Designing a minibinder against a PTS sugar transporter subunit IIA

A phenylalanine stands on a helix of the target, flanked in sequence by an isoleucine and an arginine, and offers a broad, oily ring to any approaching protein. The target is subunit IIA of a PTS sugar transporter from an unclassified Gemella, and the binder is a helical miniprotein of 87 residues. Every structure and outcome here is a prediction, with no affinity measurement behind it.

Target sequence: MIVDILKVNKTENIEGVYREVADYLHTNKILADKCVFFEELKHREELGSIKIYDDVYLPHILSENILKNIILRVDGYREKVLFILIGNADEEVRSKIFRIITKLLDRNFIEELFRYSKQEFEEKIKII

Starting binder: EIVELFEEMKENLDDDYPKGVIEIIEYFKNEPMDEDDVKDLKDKVEELEEEVKKKKDDNDDDEELEKILEFLEVMLKILEIRIYLLQ

Predicted complex (target, then binder):
Amino acid sequence: MIVDILKVNKTENIEGVYREVADYLHTNKILADKCVFFEELKHREELGSIKIYDDVYLPHILSENILKNIILRVDGYREKVLFILIGNADEEVRSKIFRIITKLLDRNFIEELFRYSKQEFEEKIKII
Amino acid sequence: EIVELFEEMKENLDDDYPKGVIEIIEYFKNEPMDEDDVKDLKDKVEELEEEVKKKKDDNDDDEELEKILEFLEVMLKILEIRIYLLQ
Repeated sequence: MIVDILKVNKTENIEGVYREVADYLHTNKILADKCVFFEELKHREELGSIKIYDDVYLPHILSENILKNIILRVDGYREKVLFILIGNADEEVRSKIFRIITKLLDRNFIEELFRYSKQEFEEKIKII
Repeated sequence: EIVELFEEMKENLDDDYPKGVIEIIEYFKNEPMDEDDVKDLKDKVEELEEEVKKKKDDNDDDEELEKILEFLEVMLKILEIRIYLLQ
């Protein structure tokens, strides 16, 4: 499972964040099709909000369109954005993801995750 | 921490809450949960939220009930994510 950070620049809305993330993931062969990615996010959002707090977005996808499992923190946007993207996950990966999302119930944990350097972020997610 | 948050919530809610509060705490102690377990937990959280809403309607200035409702709404969103990713 990949743990990474993408810094976005001059992004005015969440849709702009989605576009920069899609470009990054596609360029790095993590995402097969950008249009499918946007469709899957839209479909998930129609089922209910992906905001767990007014200032925290948790966009997530389970799909064959995701070629490599990734947790992606977004820096440089006015709100906190953490992507959880799963293509093929065994039980160990599923258990780790569930432990992570359970910890996101704690607002202080979220605040700490977004203060970490890239190395600290990767290490923290790894030990969960 | 999450178990501590639920224990504090249970102590601060001195009315008749569904026994599901104890079950909610136990689900978080016992990982992993399968999709049916997570759906069952979500139903229990929804029941608790409805009961807290009723008490808040009778005590609309109660800040502790408002904080509890905000937490339960975040919990429901997290459980939705977990259900979605279990498919």

That phenylalanine is the target's F98. Its helix also carries I101, T102 and L105, while nearby strands supply H60 and L62, and a loop supplies I52 and Y53. The binder meets this surface mainly with its fourth helix. Each trial alters the running best, initially the starting binder, and is compared with it. Substitutions are always in the binder.

Trial 1 changes E to Q at position 1, where the glutamate has no lasting contact with the target. Predicted binding is about the same. The glutamine only grazes the target's D106, so losing the charge seems to matter little here.

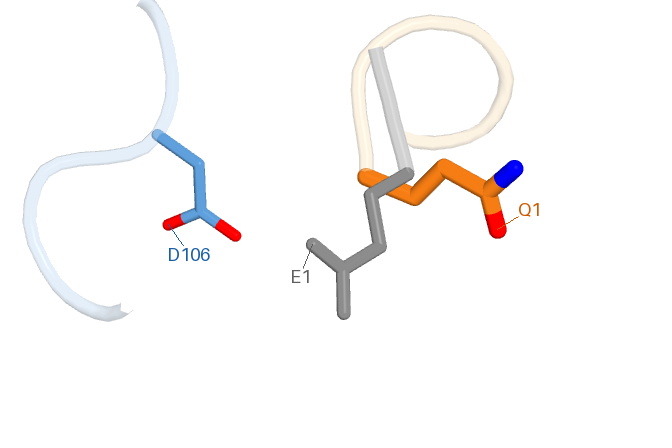
E to Q at position 1 near the target's D106, with the old side chain gray, the new one orange and target residues blue. These views use one predicted model apiece and draw its polar contacts as dashes; a bond that most other predictions lack is treated as absent in the text.

Trial 2 changes F to L at position 28, in the second helix, where the ring rests on the target's T102 and L105. The modelled interaction holds steady. Leucine hardly reaches either residue, but the binder's F71 and V74 now meet L105, which may compensate.

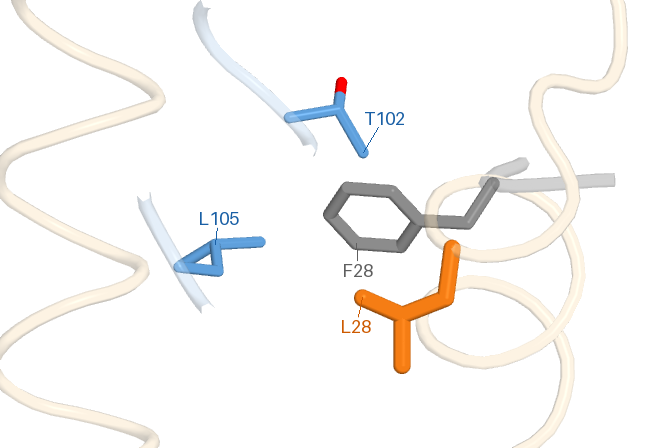
F to L at position 28, with the target's T102 and L105.

Trial 3 changes K to E at position 77, in the fourth helix. The lysine lies against the target's I52 and hydrogen-bonds to the backbone of K51. The substitution is predicted to diminish binding. Glutamate merely brushes this loop, probably because it is shorter and cannot donate a hydrogen bond to a backbone carbonyl.

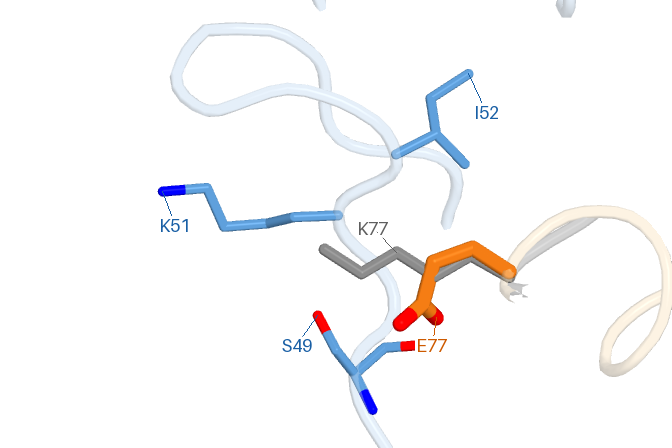
K to E at position 77, with the target's S49, K51 and I52.

Trial 4 changes L to F at position 85, near the end of the fourth helix, where the leucine's contribution is a backbone hydrogen bond to the target's R94. Predicted binding is stronger, and this becomes the running best. The ring keeps that bond and settles among the target's H60, L62, I84, I86, I97 and F98. It appears to fill a hydrophobic pocket between strands and helix that leucine leaves vacant.

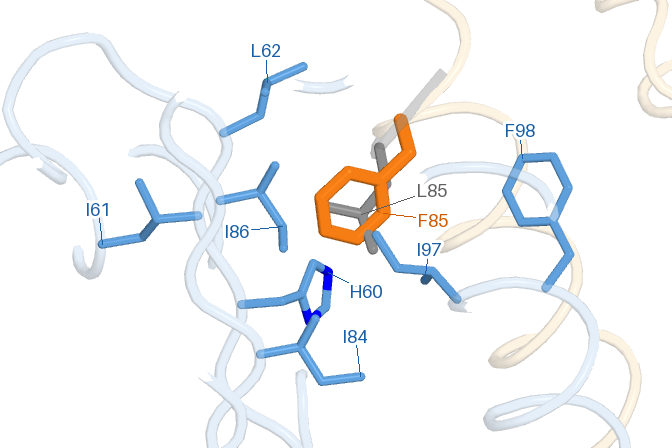
L to F at position 85, with target residues including H60, L62, I84, I86, I97 and F98.

Trial 5 changes I to T at position 81, whose isoleucine touches the target's L58, H60 and I101. The design is about as likely to bind, by the model, and the running best stays. Threonine gives up L58 but retains the others, suggesting that a smaller branched side chain suffices.

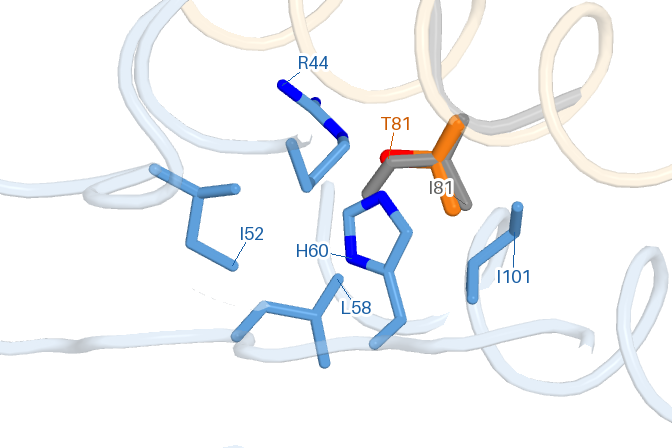
I to T at position 81, with target residues including L58, H60 and I101.

Trial 6 combines R to Y at position 82 with Y to F at position 84. The arginine leans on the target's F98, while the tyrosine lies against R44, H60, I61 and L62 and hydrogen-bonds to the L62 backbone. Predicted binding is essentially unchanged, and neither is kept. The binder's Y82 adds contact with the target's I101 and hydrogen bonds to T102 and the F98 backbone, while F84 keeps its packing but loses its bond. A gain and a loss may cancel, though the pair cannot establish that.

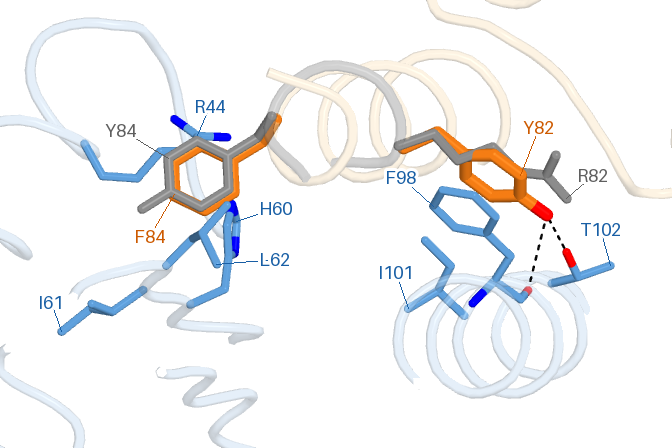
R to Y at position 82 and Y to F at position 84, with target residues including R44, H60, L62, F98 and T102.

Trial 7 changes P to S at position 32, a loop residue with no persistent target contact. The result is a comparable predicted binder. Serine also stays clear of the target, and although the neighbouring binder residue E31 forms a salt bridge with the target's R99, no net benefit appears.

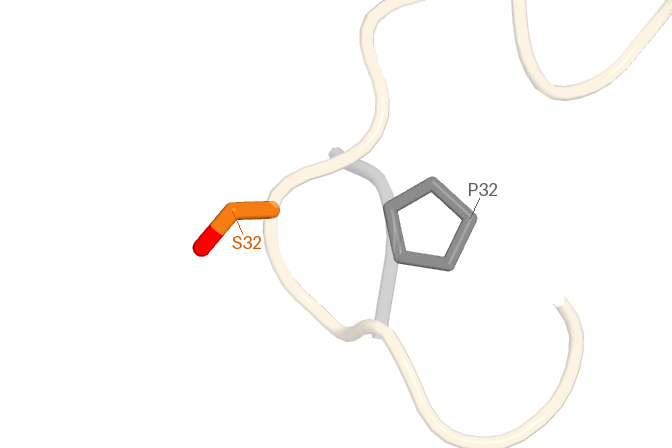
P to S at position 32, with no target residue near enough to draw.

Trial 8 changes V to M at position 74, where valine sits against the target's I52, Y53 and L105. The modelled interaction gets weaker. Methionine touches the same residues, but the binder's K77 loses the target's I52, and its I81 loses L58. The longer side chain may prop the helix away from the surface.

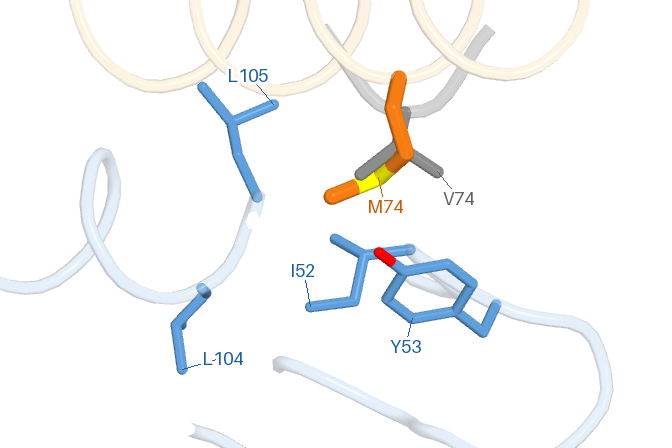
V to M at position 74, with the target's I52, Y53, L104 and L105.

Trial 9 changes F to W at position 85, where phenylalanine occupies the pocket lined by the target's L62, I84, I86 and I97. This is a far poorer predicted binder. Tryptophan has the same partners, so the contacts alone do not explain the drop. Its larger ring may fit with strain, or bury its polar NH unpaired.

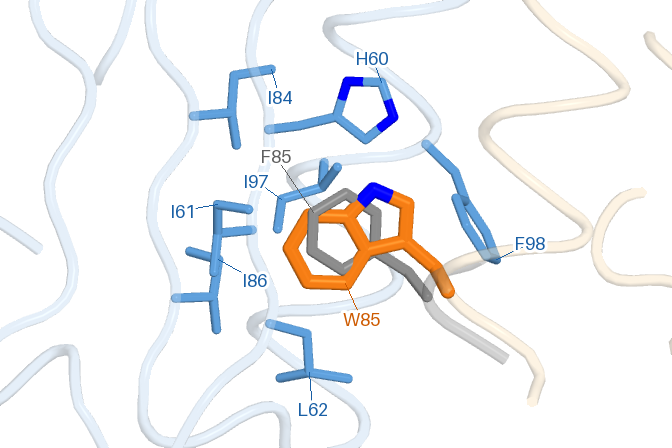
F to W at position 85, with target residues including H60, L62, I84, I86, I97 and F98.

Trial 10 changes V to A at position 74, again replacing the valine beside the target's I52, Y53 and L105. Predicted binding stays level, so valine remains. Alanine keeps only Y53, while the binder's amino-terminal end gains contacts. This position seems to tolerate shrinking more readily than lengthening.

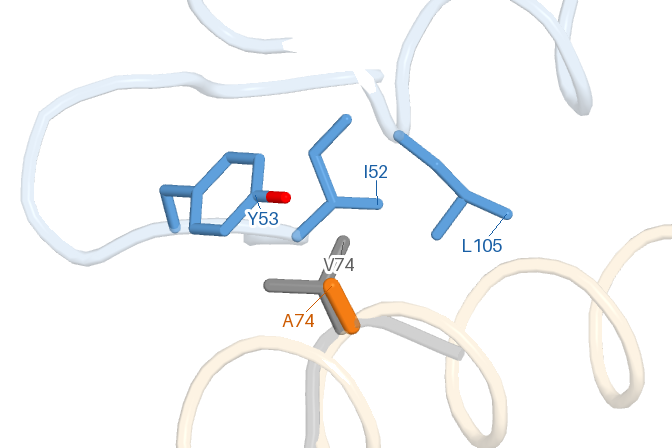
V to A at position 74, with the target's I52, Y53 and L105.

Trial 11 pairs M to K at position 33 with R to F at position 82. The methionine, in a loop, just skims the target's E91, and the arginine rests on F98. Together the substitutions are predicted to boost binding, and both enter the running best. The lysine makes no lasting contact, whereas the new ring spreads across the target's R94, F98 and I101, and the binder's F28 now reaches F98 too. Better cover of this oily patch is a plausible cause, but the trial does not separate the substitutions.

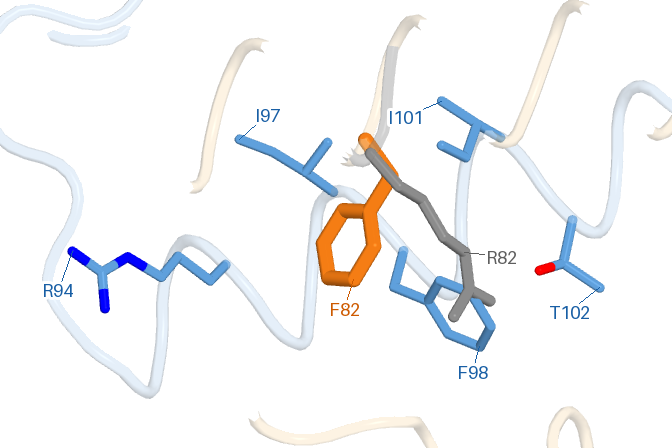
R to F at position 82, with target residues including R94, F98 and I101.

Trial 12 changes F to L at position 82, replacing that ring on the target's R94, F98 and I101. Predicted binding is weaker. Leucine no longer reaches R94, and the binder's E31 loses its polar links to the target's S95 and R99. Hydrophobicity alone seems insufficient, and the breadth of the ring probably matters.

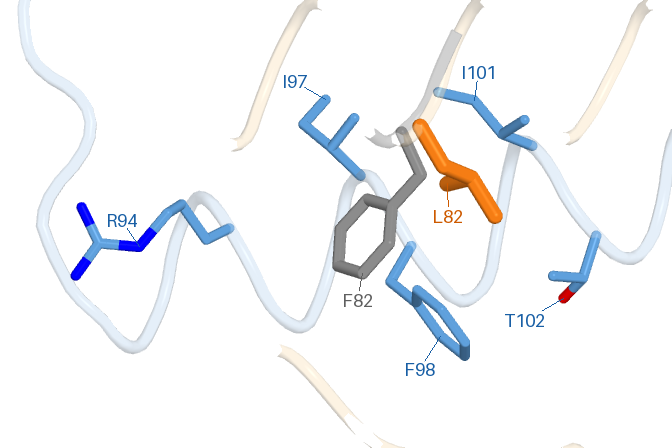
F to L at position 82, with target residues including R94, F98 and I101.

Trial 13 changes F to W at position 85, now with F82 present in the binder. The phenylalanine being replaced contacts the target's H60, L62, I84, I86 and I97. The modelled interaction gets much weaker. Tryptophan trades H60 for I61, the binder's F82 slips off the target's R94, and E31 loses its salt bridge. With trial 9, this suggests a pocket of limited size.

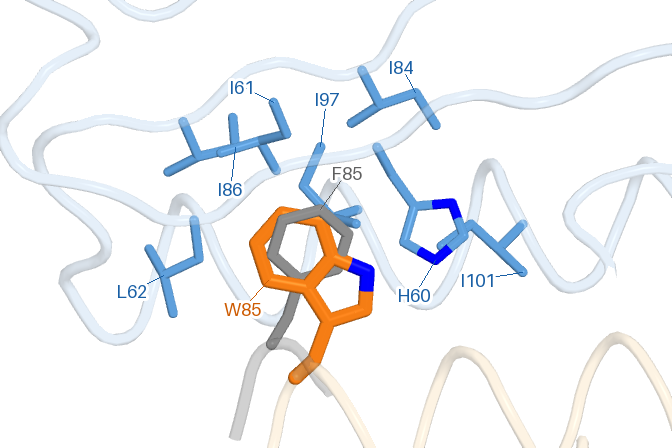
F to W at position 85, with target residues including H60, I61, L62, I84, I86 and I97.

Trial 14 changes I to H at position 2, in the first helix, where isoleucine lightly touches the target's T102 and L105. The design is less likely to bind, by the model. Histidine lies against T102 and K103, but the binder's F28 and E31 lose the target's F98, and M75 loses L105. The polar ring may disturb how its neighbours sit.

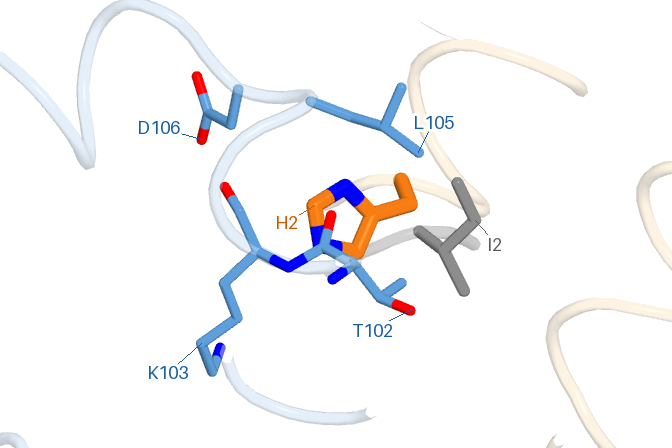
I to H at position 2, with the target's T102, K103, L105 and D106.

Trial 15 changes E to L at position 31. This loop glutamate lies against the target's F98 and R99, hydrogen-bonds to S95 and forms a salt bridge with R99. The substitution is predicted to diminish binding. Leucine retains only packing against R99, so this polar rim probably needs a partner that can accept hydrogen bonds and balance its charge.

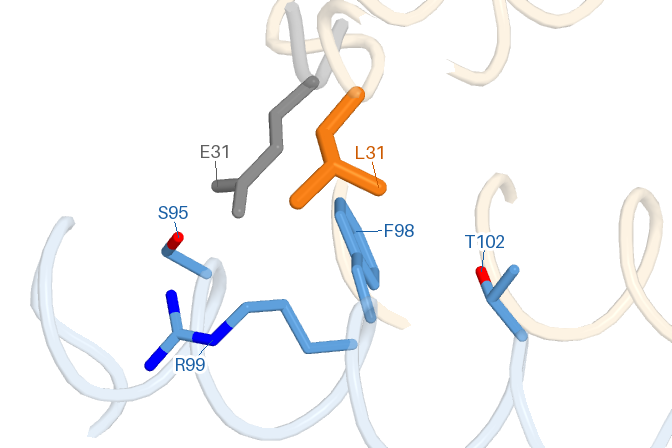
E to L at position 31, with the target's S95, F98, R99 and T102.

Trial 16 changes E to G at position 1. By now the glutamate forms a salt bridge with the target's K103 but also lies near the like charge of D106. The design is a better predicted binder and becomes the running best. Glycine barely meets D106, and relief of repulsion may outweigh the lost bridge. Glutamine brought no gain in trial 1, so either the clash arises only in the later design or glycine's smallness also helps.

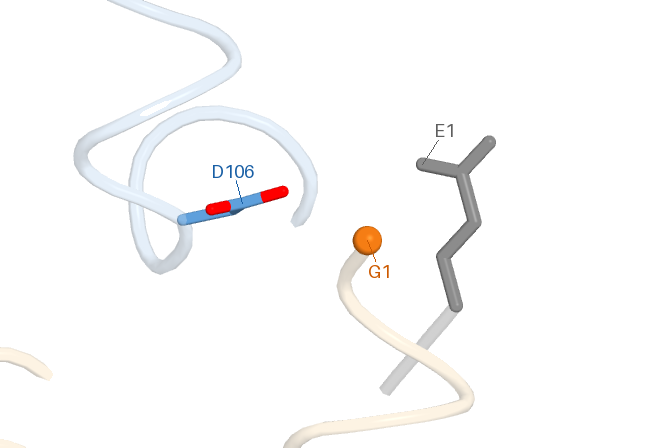
E to G at position 1 near the target's D106, with the old binder laid onto the new pose.

Trial 17 changes F to I at position 28, where the ring now covers the target's F98, T102 and L105. Predicted binding is weaker. Isoleucine holds none of these contacts. Leucine was tolerated in trial 2, so the ring may matter more once it reaches F98, or isoleucine's branching may suit this helix less well.

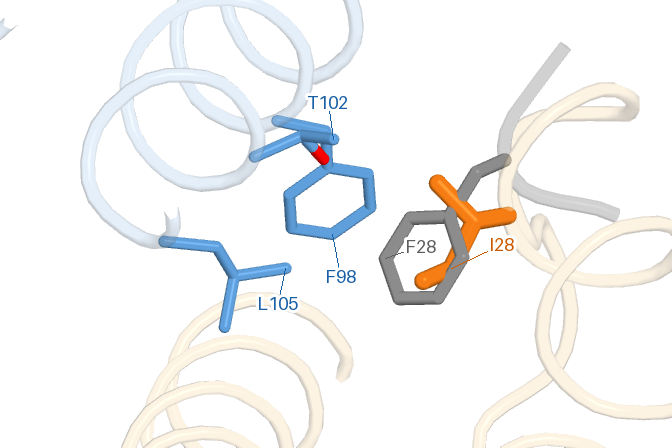
F to I at position 28, with the target's F98, T102 and L105.

Trial 18 combines F to D at position 71 with I to T at position 81. The phenylalanine, in the fourth helix, rests on the target's L105, and the isoleucine on L58, H60 and I101. The design is far less likely to bind, by the model. Aspartate makes no stable contact, threonine gives up L58, and the binder's F28 also loses the target's L105. Threonine alone was tolerated in an earlier design, so suspicion falls on the charge placed beside a hydrophobic patch.

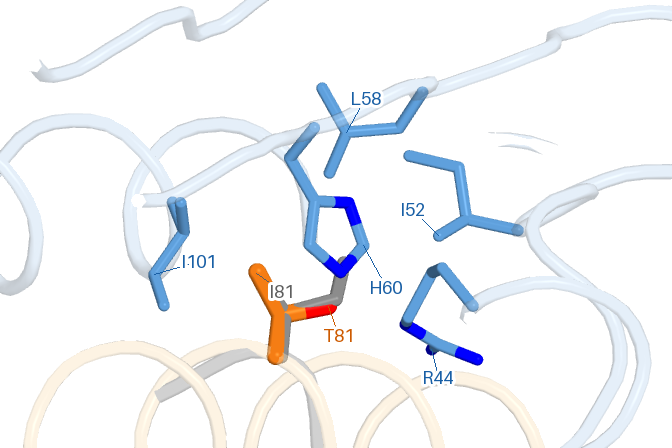
I to T at position 81, with target residues including L58, H60 and I101.

Trial 19 combines F to D at position 71 with K to V at position 77, residues that touch the target's L105 and I52 respectively. Predicted binding is much weaker. Valine lies against the target's S49, I50 and I52, while aspartate again finds no partner. Aspartate is common to this large loss and the previous one, making it the likely cause, although it is never tested alone.

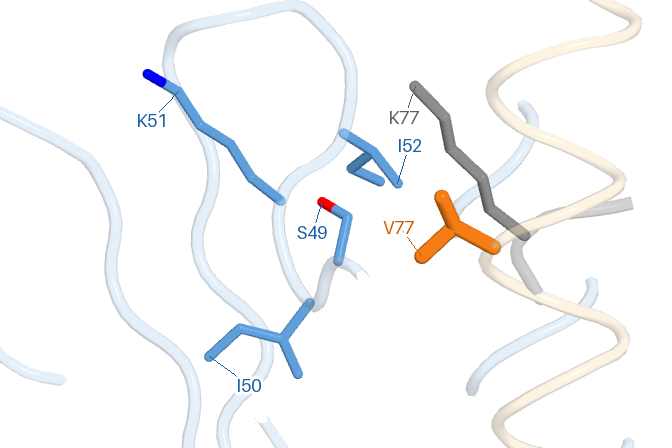
K to V at position 77, with the target's S49, I50, K51 and I52.

The best design overall comes from trial 16 and is a far better predicted binder than the start, with a confidently modelled interface. It carries E to G at position 1, M to K at position 33, R to F at position 82 and L to F at position 85.

Final binder: GIVELFEEMKENLDDDYPKGVIEIIEYFKNEPKDEDDVKDLKDKVEELEEEVKKKKDDNDDDEELEKILEFLEVMLKILEIFIYFLQ

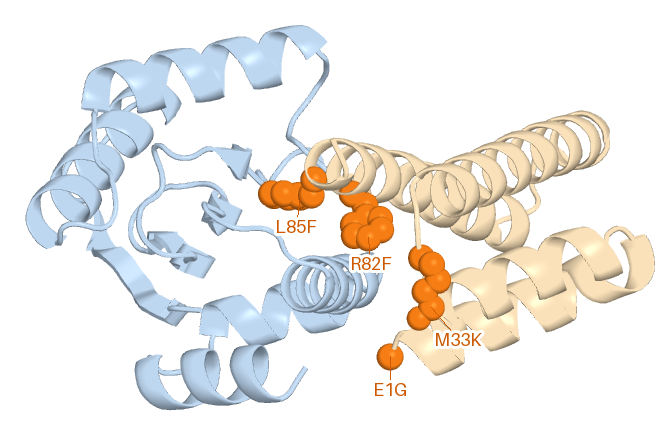
The final complex, with the target pale blue, the binder pale orange and side chains that differ from the start as orange spheres.

The predictions favor a binder with a hydrophobic face built around well-fitted aromatic rings. Phenylalanine suits position 85, in the target's pocket of L62, I84, I86 and I97, where leucine seems too small and tryptophan too large. It is also preferred to leucine at position 82 and to isoleucine at position 28, on either of which the target's F98 rests. Around the target's L105, the model favors keeping nonpolar residues at positions 2 and 71 and a compact one at 74, while position 81 tolerates threonine.

At the rim, the predictions favor glutamate at position 31 facing the target's S95 and R99, lysine at 77 beside I52, and glycine at 1 near D106. They argue against extra bulk at positions 74 and 85, histidine at 2, glutamate at 77 and, probably, aspartate at 71.